Interviewer: Which surface does this nanobody cover on its target, the F0F1 ATP synthase subunit delta from Ruficoccus?

Target sequence: MDRKTEEHLKTLARKLVEISLDESGRVSAERVGDVLSTLEQHPPCHARNLRPLLKHYLAYIRREVARSQARLEYAGQMGESTLEEVRAELAEHYGRAIDIVAKENDELIAGFRVAIGDDVYDASLSGRLHALETSIA

Starting nanobody: EVQLQESGGGLVQAGGSLRLSCAASGSISSIDTMGWYRQAPGKQREVVAVIFSEGFIYYVDSVKGRFTISRDNAKNTVYLQMNSLKPEDTAVYYCNVDISGPGRYEEWGKGTLVTVSS

Predicted structure:
Amino acid sequence: MDRKTEEHLKTLARKLVEISLDESGRVSAERVGDVLSTLEQHPPCHARNLRPLLKHYLAYIRREVARSQARLEYAGQMGESTLEEVRAELAEHYGRAIDIVAKENDELIAGFRVAIGDDVYDASLSGRLHALETSIA
Amino acid sequence: EVQLQESGGGLVQAGGSLRLSCAASGSISSIDTMGWYRQAPGKQREVVAVIFSEGFIYYVDSVKGRFTISRDNAKNTVYLQMNSLKPEDTAVYYCNVDISGPGRYEEWGKGTLVTVSS
């Protein structure tokens, strides 16, 4: 497949991702299903290019889902109100809807640590002790 | 440089019809995707309908069966026929086009107001 065709398929895939997002900017499983069904009936390209198009579309969908998913680790108590405050601040910072998946991690000693994509926000006691150790070294 | 000219908005009674047009002009080599988006007061912009050069058409569920998107590639124009209009369709409607080439190039129209009274 030539370079011009590949770039064209990527452009189409990005548009398909755009229409797969709901009003909050999150990937909608229902819309993804509708897009896939429509692609089977009315492909936006030659049949030989449909599989490469789908490969790009689904790869971009996976990236989009990952951008909206935050992993939060905590030690000690973590109330629902605190989780919602963190979610809301992340959503404001990134300008999109964020989902939090929380997991307890006693190695933090106290507080929490949040990872989203390549970004890490560490508000744990373990992280503060580590930062102090590196500044004394 | 591509310029988009929208027309066809206005005030209409519920149950009525409107036809929106958006003509693209300027240095146009190829338009991959044309579409209509809308923004109601207090809401974010949402997709209404998108049409691809190879015939793929997508409609948001709320307009399926009532709206029809079409394009005239010779005129670089996209149309939205809106039938059985409801007050919920009240919004500013924006035209959008994607131009093929290295690095995605996208243009938006300035929008045309559609008001549907009950």
């Amino acid at each position: 497949m030539d370079r011009k065709t590949e770039e064209h398929l990527k452009t189409l895939a990005r548009k398909l991702v755009e229409i797969s997002l709901d009003e909050s900017g999150r990937v909608s499983a229902e819309r993804v299903g509708d897009v896939l069904s429509t692609l089977e009936q009315h492909p936006p390209c030659h049949a030989r290019n449909l599989r490469p198009l789908l490969k790009h579309y689904l790869a971009y969908i996976r990236r989009e889902v990952a951008r909206s998913q935050a992993r939060l680790e905590y030690a000690g108590q973590m109330g629902e109100s605190t989780l919602e405050e963190v979610r809301a601040e992340l959503a404001e910072h990134y300008g999109r809807a964020i989902d939090i998946v929380a997991k307890e991690n006693d190695e933090l000693i106290a507080g929490f640590r949040v990872a989203i994509g390549d970004d890490v926000y560490d508000a744990s006691l373990s992280g503060r002790l580590h930062a102090l150790e590196t500044s004394i070294a | 440089e591509v310029q988009l000219q929208e027309s066809g908005g206005g005030l209409v009674q519920a149950g009525g019809s409107l036809r929106l047009s958006c003509a693209a002009s300027g240095s146009i080599s190829s338009i991959d995707t044309m579409g209509w988006y809308r923004q109601a007061p207090g809401k974010q912009r949402e997709v209404v309908a998108v049409i691809f050069s190879e015939g793929f058409i997508y409609y948001v569920d709320s307009v399926k069966g009532r709206f029809t998107i079409s394009r005239d590639n010779a005129k670089n124009t996209v149309y939205l026929q809106m039938n059985s209009l409801k007050p919920e369709d009240t919004a500013v409607y924006y035209c959008n086009v994607d131009i093929s080439g290295p690095g995605r190039y996208e243009e938006w129209g300035k929008g045309t107001l559609v008001t549907v009274s009950s």

Designer: A mostly helical patch, including the target's His8, Lys15, Leu16, Ile19 and Leu39, and the loop around its Pro44. Numbering runs sequentially along each chain, not by an antibody scheme. Every structure and outcome here is computed, with no experimental confirmation.

Interviewer: How do the first round's edits, G55S and R104G, affect the bound state?

Designer: Its predicted stability is about the same, so the starting design stays. In CDR2, binder Ser55 grazes target His42 and Pro43, while CDR3 loses a faint contact with target Arg14.

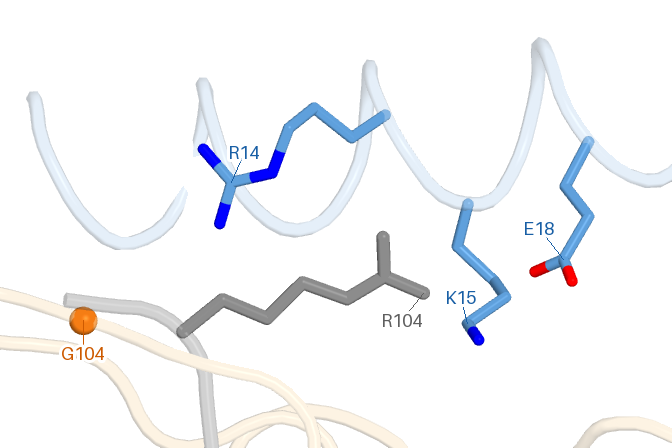
R104G near target Arg14, Lys15 and Glu18, with the old side chain gray, the new one orange and target residues blue. The close-ups each come from a single predicted structure, whose polar contacts are dashed; the text counts only contacts that most of the models share.

Interviewer: Does F56Y weaken binding?

Designer: Yes, it is predicted to. Binder Phe56, in CDR2, rests against target Leu16, Thr38, Leu39 and Pro44, a largely nonpolar patch that suits a ring. The tyrosine variant cannot be placed reliably, so the cause is unclear.

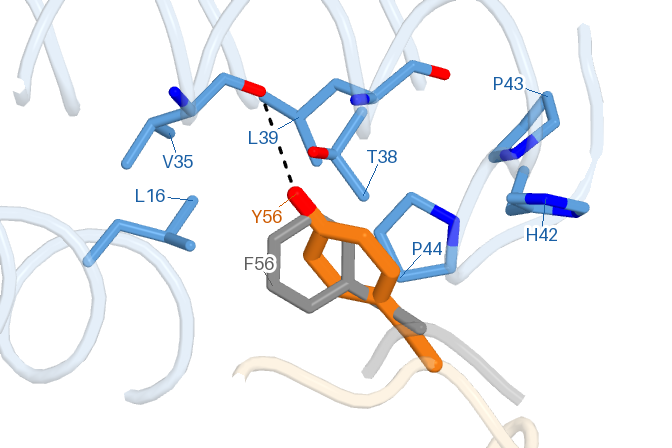
F56Y among target Leu16, Thr38, Leu39 and Pro44.

Interviewer: Does E54N gain or lose affinity?

Designer: It loses predicted affinity and is dropped. Binder Glu54, in CDR2, lies against target Pro44 and Cys45. Asparagine is shorter and uncharged, but without a trustworthy pose I cannot say which difference matters.

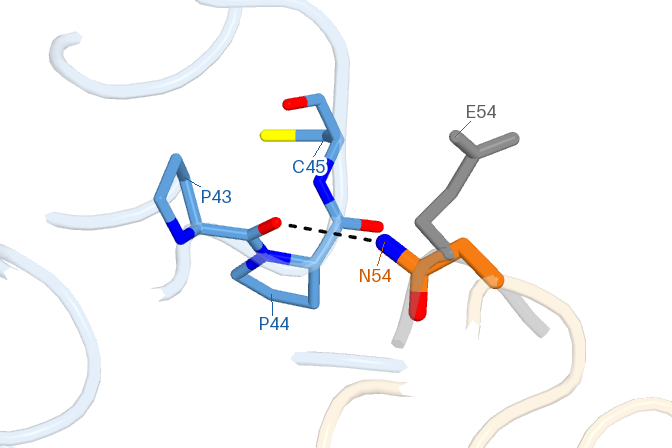
E54N beside target Pro43, Pro44 and Cys45.

Interviewer: Are M34L and G55N likely to reinforce the interaction?

Designer: Yes, by prediction, and this becomes the running best. Binder position 34, in CDR1, has no lasting target contact either way, while Asn55 reaches target His42, which glycine does not. The pose shifts: binder Phe52 gains target Ile19, and both it and binder Glu54 leave target Pro44. The new contacts may help, but neither edit can take sole credit.

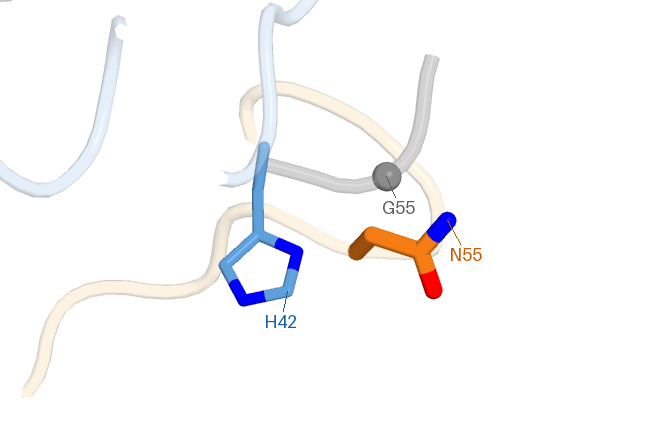
G55N beside target His42.

Interviewer: Does F52L sacrifice binding strength?

Designer: No, predicted strength improves, and the edit is carried forward. In CDR2, binder Phe52 touches target Lys15, Leu16 and Ile19; leucine keeps the first two and trades Ile19 for Leu12. A smaller, branched hydrophobic side chain may fit this helix face better.

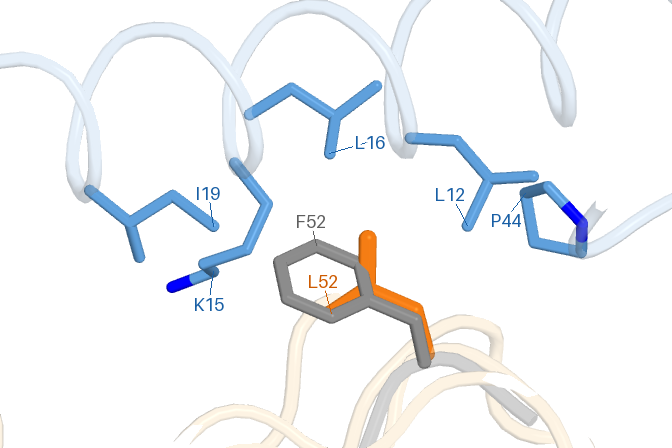
F52L near target Leu12, Lys15, Leu16 and Ile19.

Interviewer: What is the expected outcome of F56S with N96D?

Designer: Binding is expected to be comparable, so neither is kept. Binder Ser56 gives up target Leu16, Thr38 and Leu39, but hydrogen-bonds to the backbone of target His42. In CDR3, Asp96 turns a marginal contact with target Lys15 into a salt bridge. These polar gains may offset the lost packing.

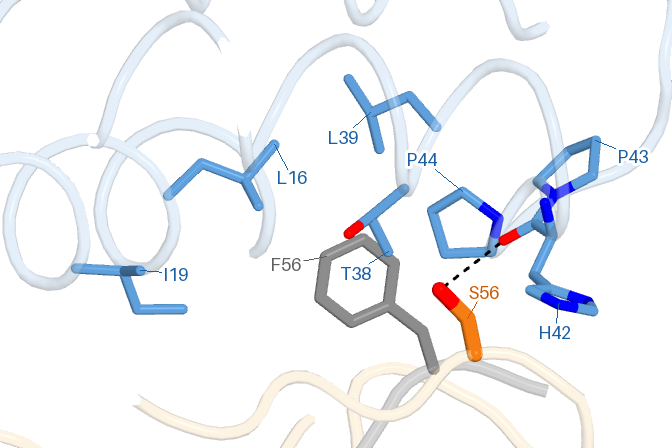
F56S near target Leu16, Leu39, His42 and Pro44.

Interviewer: What do N55D and E106G do to the bound state?

Designer: They are predicted to destabilise it. Binder Asn55 brushes target His42 and Pro43, and aspartate only His42. Removing Glu106 from CDR3 takes an acid from the vicinity of target Lys15. Such faint contacts do not clearly explain the loss.

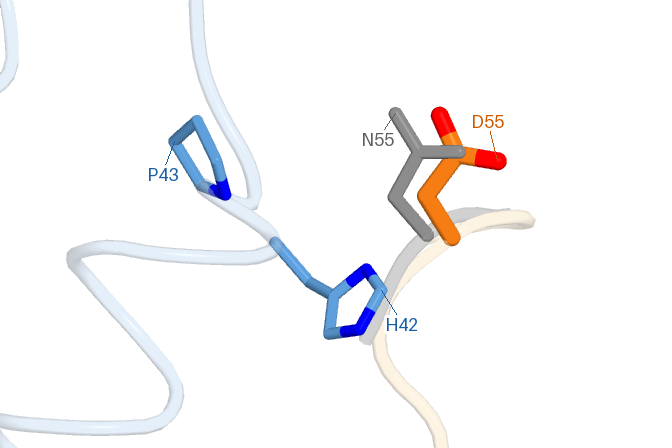
N55D beside target His42 and Pro43.

Interviewer: Does R104G alone weaken binding?

Designer: Yes, in the prediction. In the running best, binder Arg104 lies against target Arg14 despite their shared charge. Glycine loses that, and binder Asp32 also lets go of target His8 and Thr11. The arginine makes more contact here than in the starting design, which may be why the first round shows no cost.

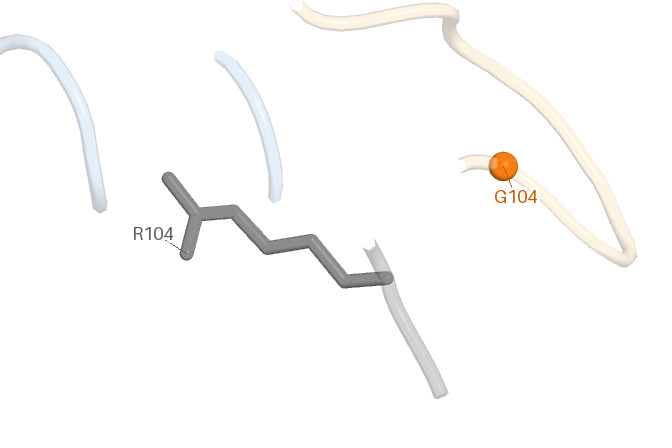
R104G, with the old binder laid onto the new pose and no target residue near enough to draw.

Interviewer: Does P102K gain or lose affinity?

Designer: Neither; predicted affinity is conserved, and the running best stands. Neither proline nor lysine at this CDR3 position touches the target consistently.

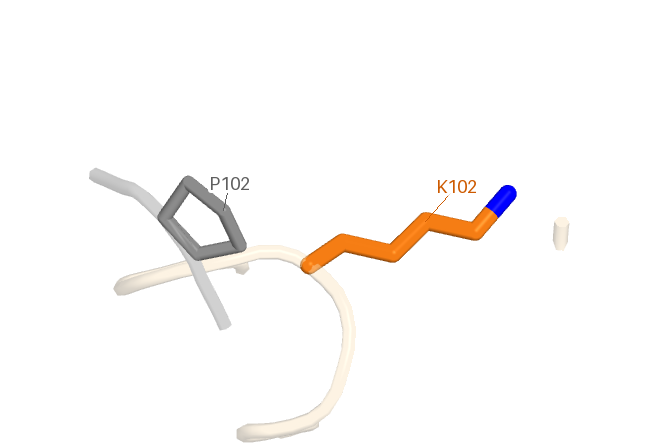
P102K, with the old binder laid onto the new pose and no target residue within drawing range.

Interviewer: Are L52R and D98I likely to reinforce the interaction?

Designer: No, they are predicted to undermine it severely. Binder Leu52 sits against target Leu12, Lys15 and Leu16, and Asp98, in CDR3, forms a salt bridge with that lysine. The variant has no dependable pose, but adding a positive charge near the lysine while removing its partner is plausibly costly.

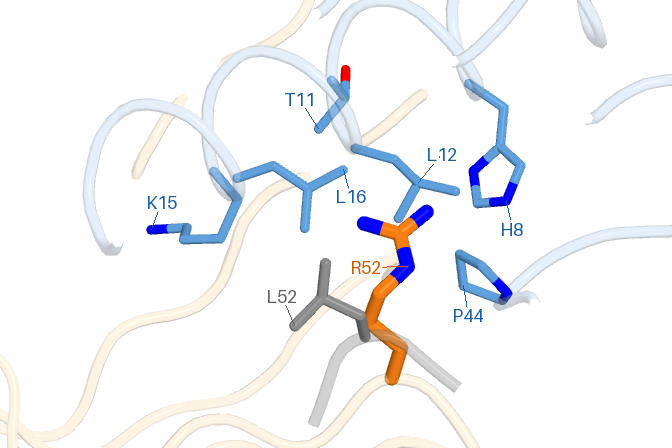
L52R, laid onto the earlier design's pose, near target Leu12, Lys15 and Leu16.

Interviewer: Do Y58N and D98L sacrifice strength?

Designer: Yes, a great deal of predicted strength. In a shifted pose, binder Asn58, in CDR2, keeps target Ile19 and adds a hydrogen bond to target Arg31. Binder Leu98 touches target His8, Thr11, Leu12 and Lys15, but cannot form the salt bridge. Both rounds that remove Asp98 fare very badly, suggesting that its charge matters, though neither isolates it.

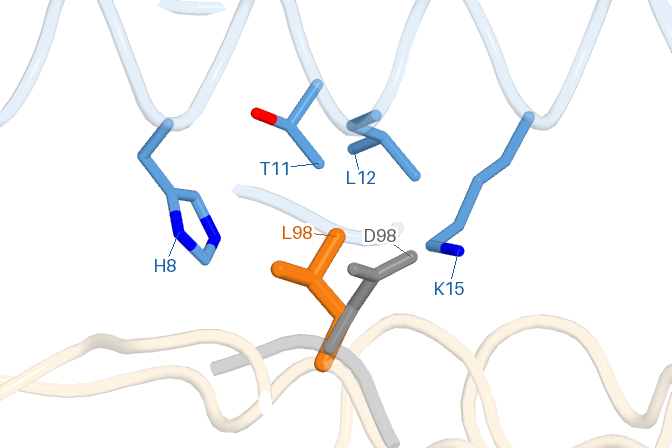
D98L near target His8, Thr11, Leu12 and Lys15, with the old binder laid onto the new pose.

Interviewer: What is expected of T33I with F56N?

Designer: Binding is predicted to be impaired. In CDR1, Ile33 adds target Thr11 and Leu12 to threonine's contact with Lys15, but neighbouring Asp32 loses its hold. Binder Asn56 hydrogen-bonds to the target's His42 backbone while abandoning Leu16, Thr38 and Leu39. Either loss could outweigh the gains.

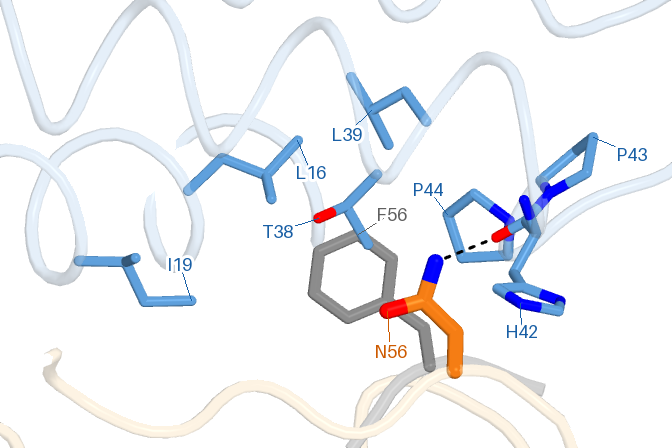
F56N near target Leu16, Leu39, His42 and Pro44.

Interviewer: How would you characterise the bound state with D32T and F56L?

Designer: Destabilised, as modelled. Binder Thr32, in CDR1, still touches target His8 and Thr11 and adds Leu12, but lacks aspartate's hydrogen bonds. Binder Leu56 retains only target Pro44, so being hydrophobic may not be enough to fill that site.

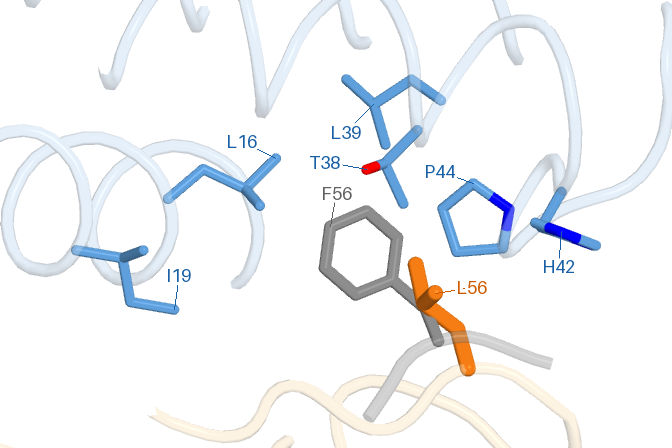
F56L near target Leu16, Thr38, Leu39 and Pro44.

Interviewer: Does F56I weaken binding?

Designer: Yes, predicted binding falls sharply. No reliable pose emerges, but isoleucine, which branches near the backbone, may be unable to span target Leu16, Thr38, Leu39 and Pro44 as the flat ring does.

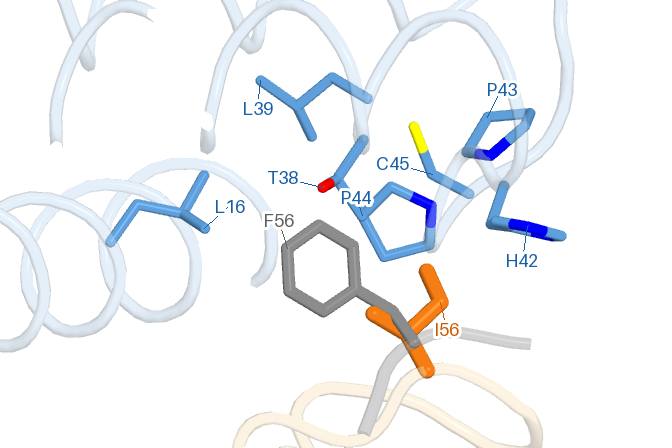
F56I, laid onto the earlier design's pose, near target Leu16, Thr38, Leu39 and Pro44.

Interviewer: Does F56Y gain or lose affinity on the current running best?

Designer: It gains predicted affinity and is kept. Binder Tyr56 touches the same target residues as phenylalanine, Leu16, Thr38, Leu39 and Pro44, so contacts do not explain the gain. This edit hurts the starting design; perhaps the edits carried forward since then seat the ring with room for a hydroxyl.

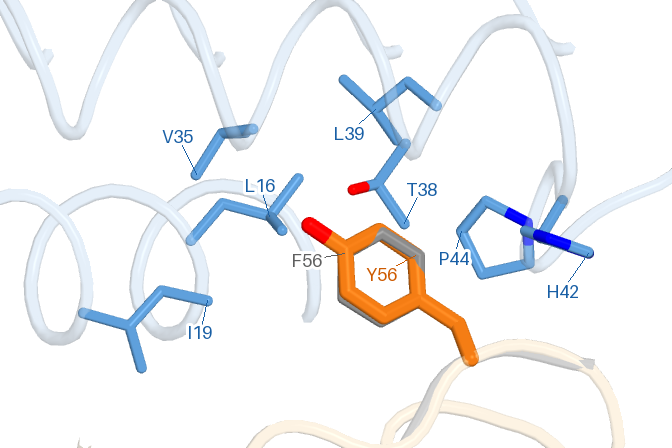
F56Y among target Leu16, Thr38, Leu39 and Pro44.

Interviewer: Is S100F likely to reinforce the interaction?

Designer: No, it is predicted to undermine it greatly. Binder Ser100, in CDR3, touches target Glu7. Phenylalanine adds target His8, and binder Arg104 gains a hydrogen bond to target Thr11, while binder Val50 loses target Lys15. A bulky ring may suit this polar edge poorly, though the contacts hardly explain so large a drop.

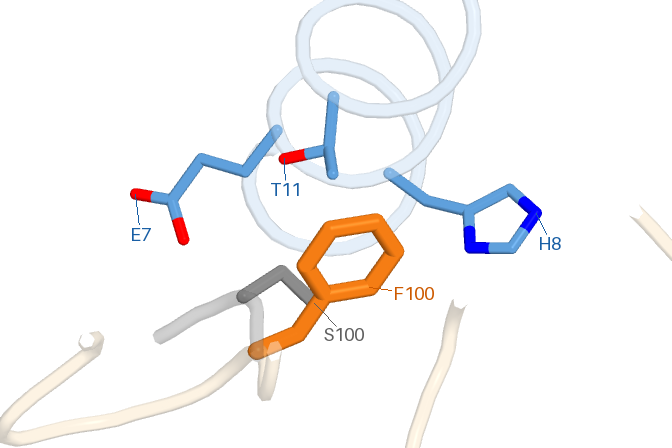
S100F near target Glu7, His8 and Thr11.

Interviewer: Which design is best overall?

Designer: The one carrying M34L, F52L, G55N and F56Y. Its predicted binding is far better than the starting design's, with moderate confidence in the modelled interface.

Final nanobody: EVQLQESGGGLVQAGGSLRLSCAASGSISSIDTLGWYRQAPGKQREVVAVILSENYIYYVDSVKGRFTISRDNAKNTVYLQMNSLKPEDTAVYYCNVDISGPGRYEEWGKGTLVTVSS

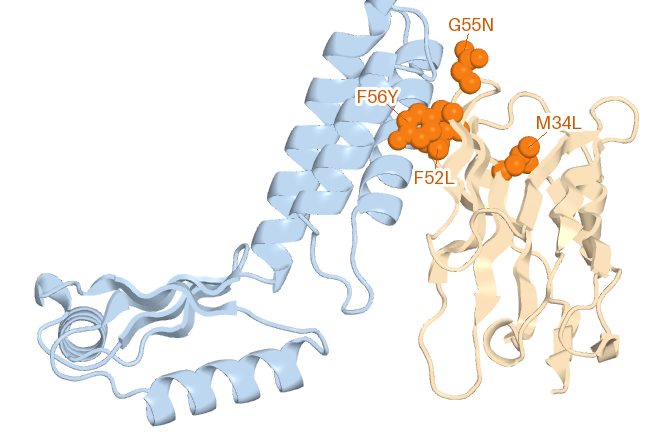
The final complex, with the target pale blue, the binder pale orange and side chains that differ from the start as orange spheres.

Interviewer: What does this target want from a binder?

Designer: The predictions favour surrounding target Lys15 with polar partners: a salt bridge from binder Asp98 and hydrogen bonds from binder Tyr37 and Asn96. Nearby, binder Asp32 hydrogen-bonds to target His8 and Thr11.

Over the nonpolar patch, they favour leucine at binder position 52 and an aromatic ring at 56, tyrosine once the other retained edits are present, while binder Tyr58 covers target Ile19. Serine at 56 breaks even alongside N96D, but every other nonaromatic replacement tried comes with a loss.

They also favour keeping the binder's Glu54, Arg104 and small Ser100, with Leu34 and Asn55 as a pair. They argue against a bulky ring at binder position 100 and, less certainly because those edits come in pairs, against arginine at 52 or a hydrophobic side chain at 98.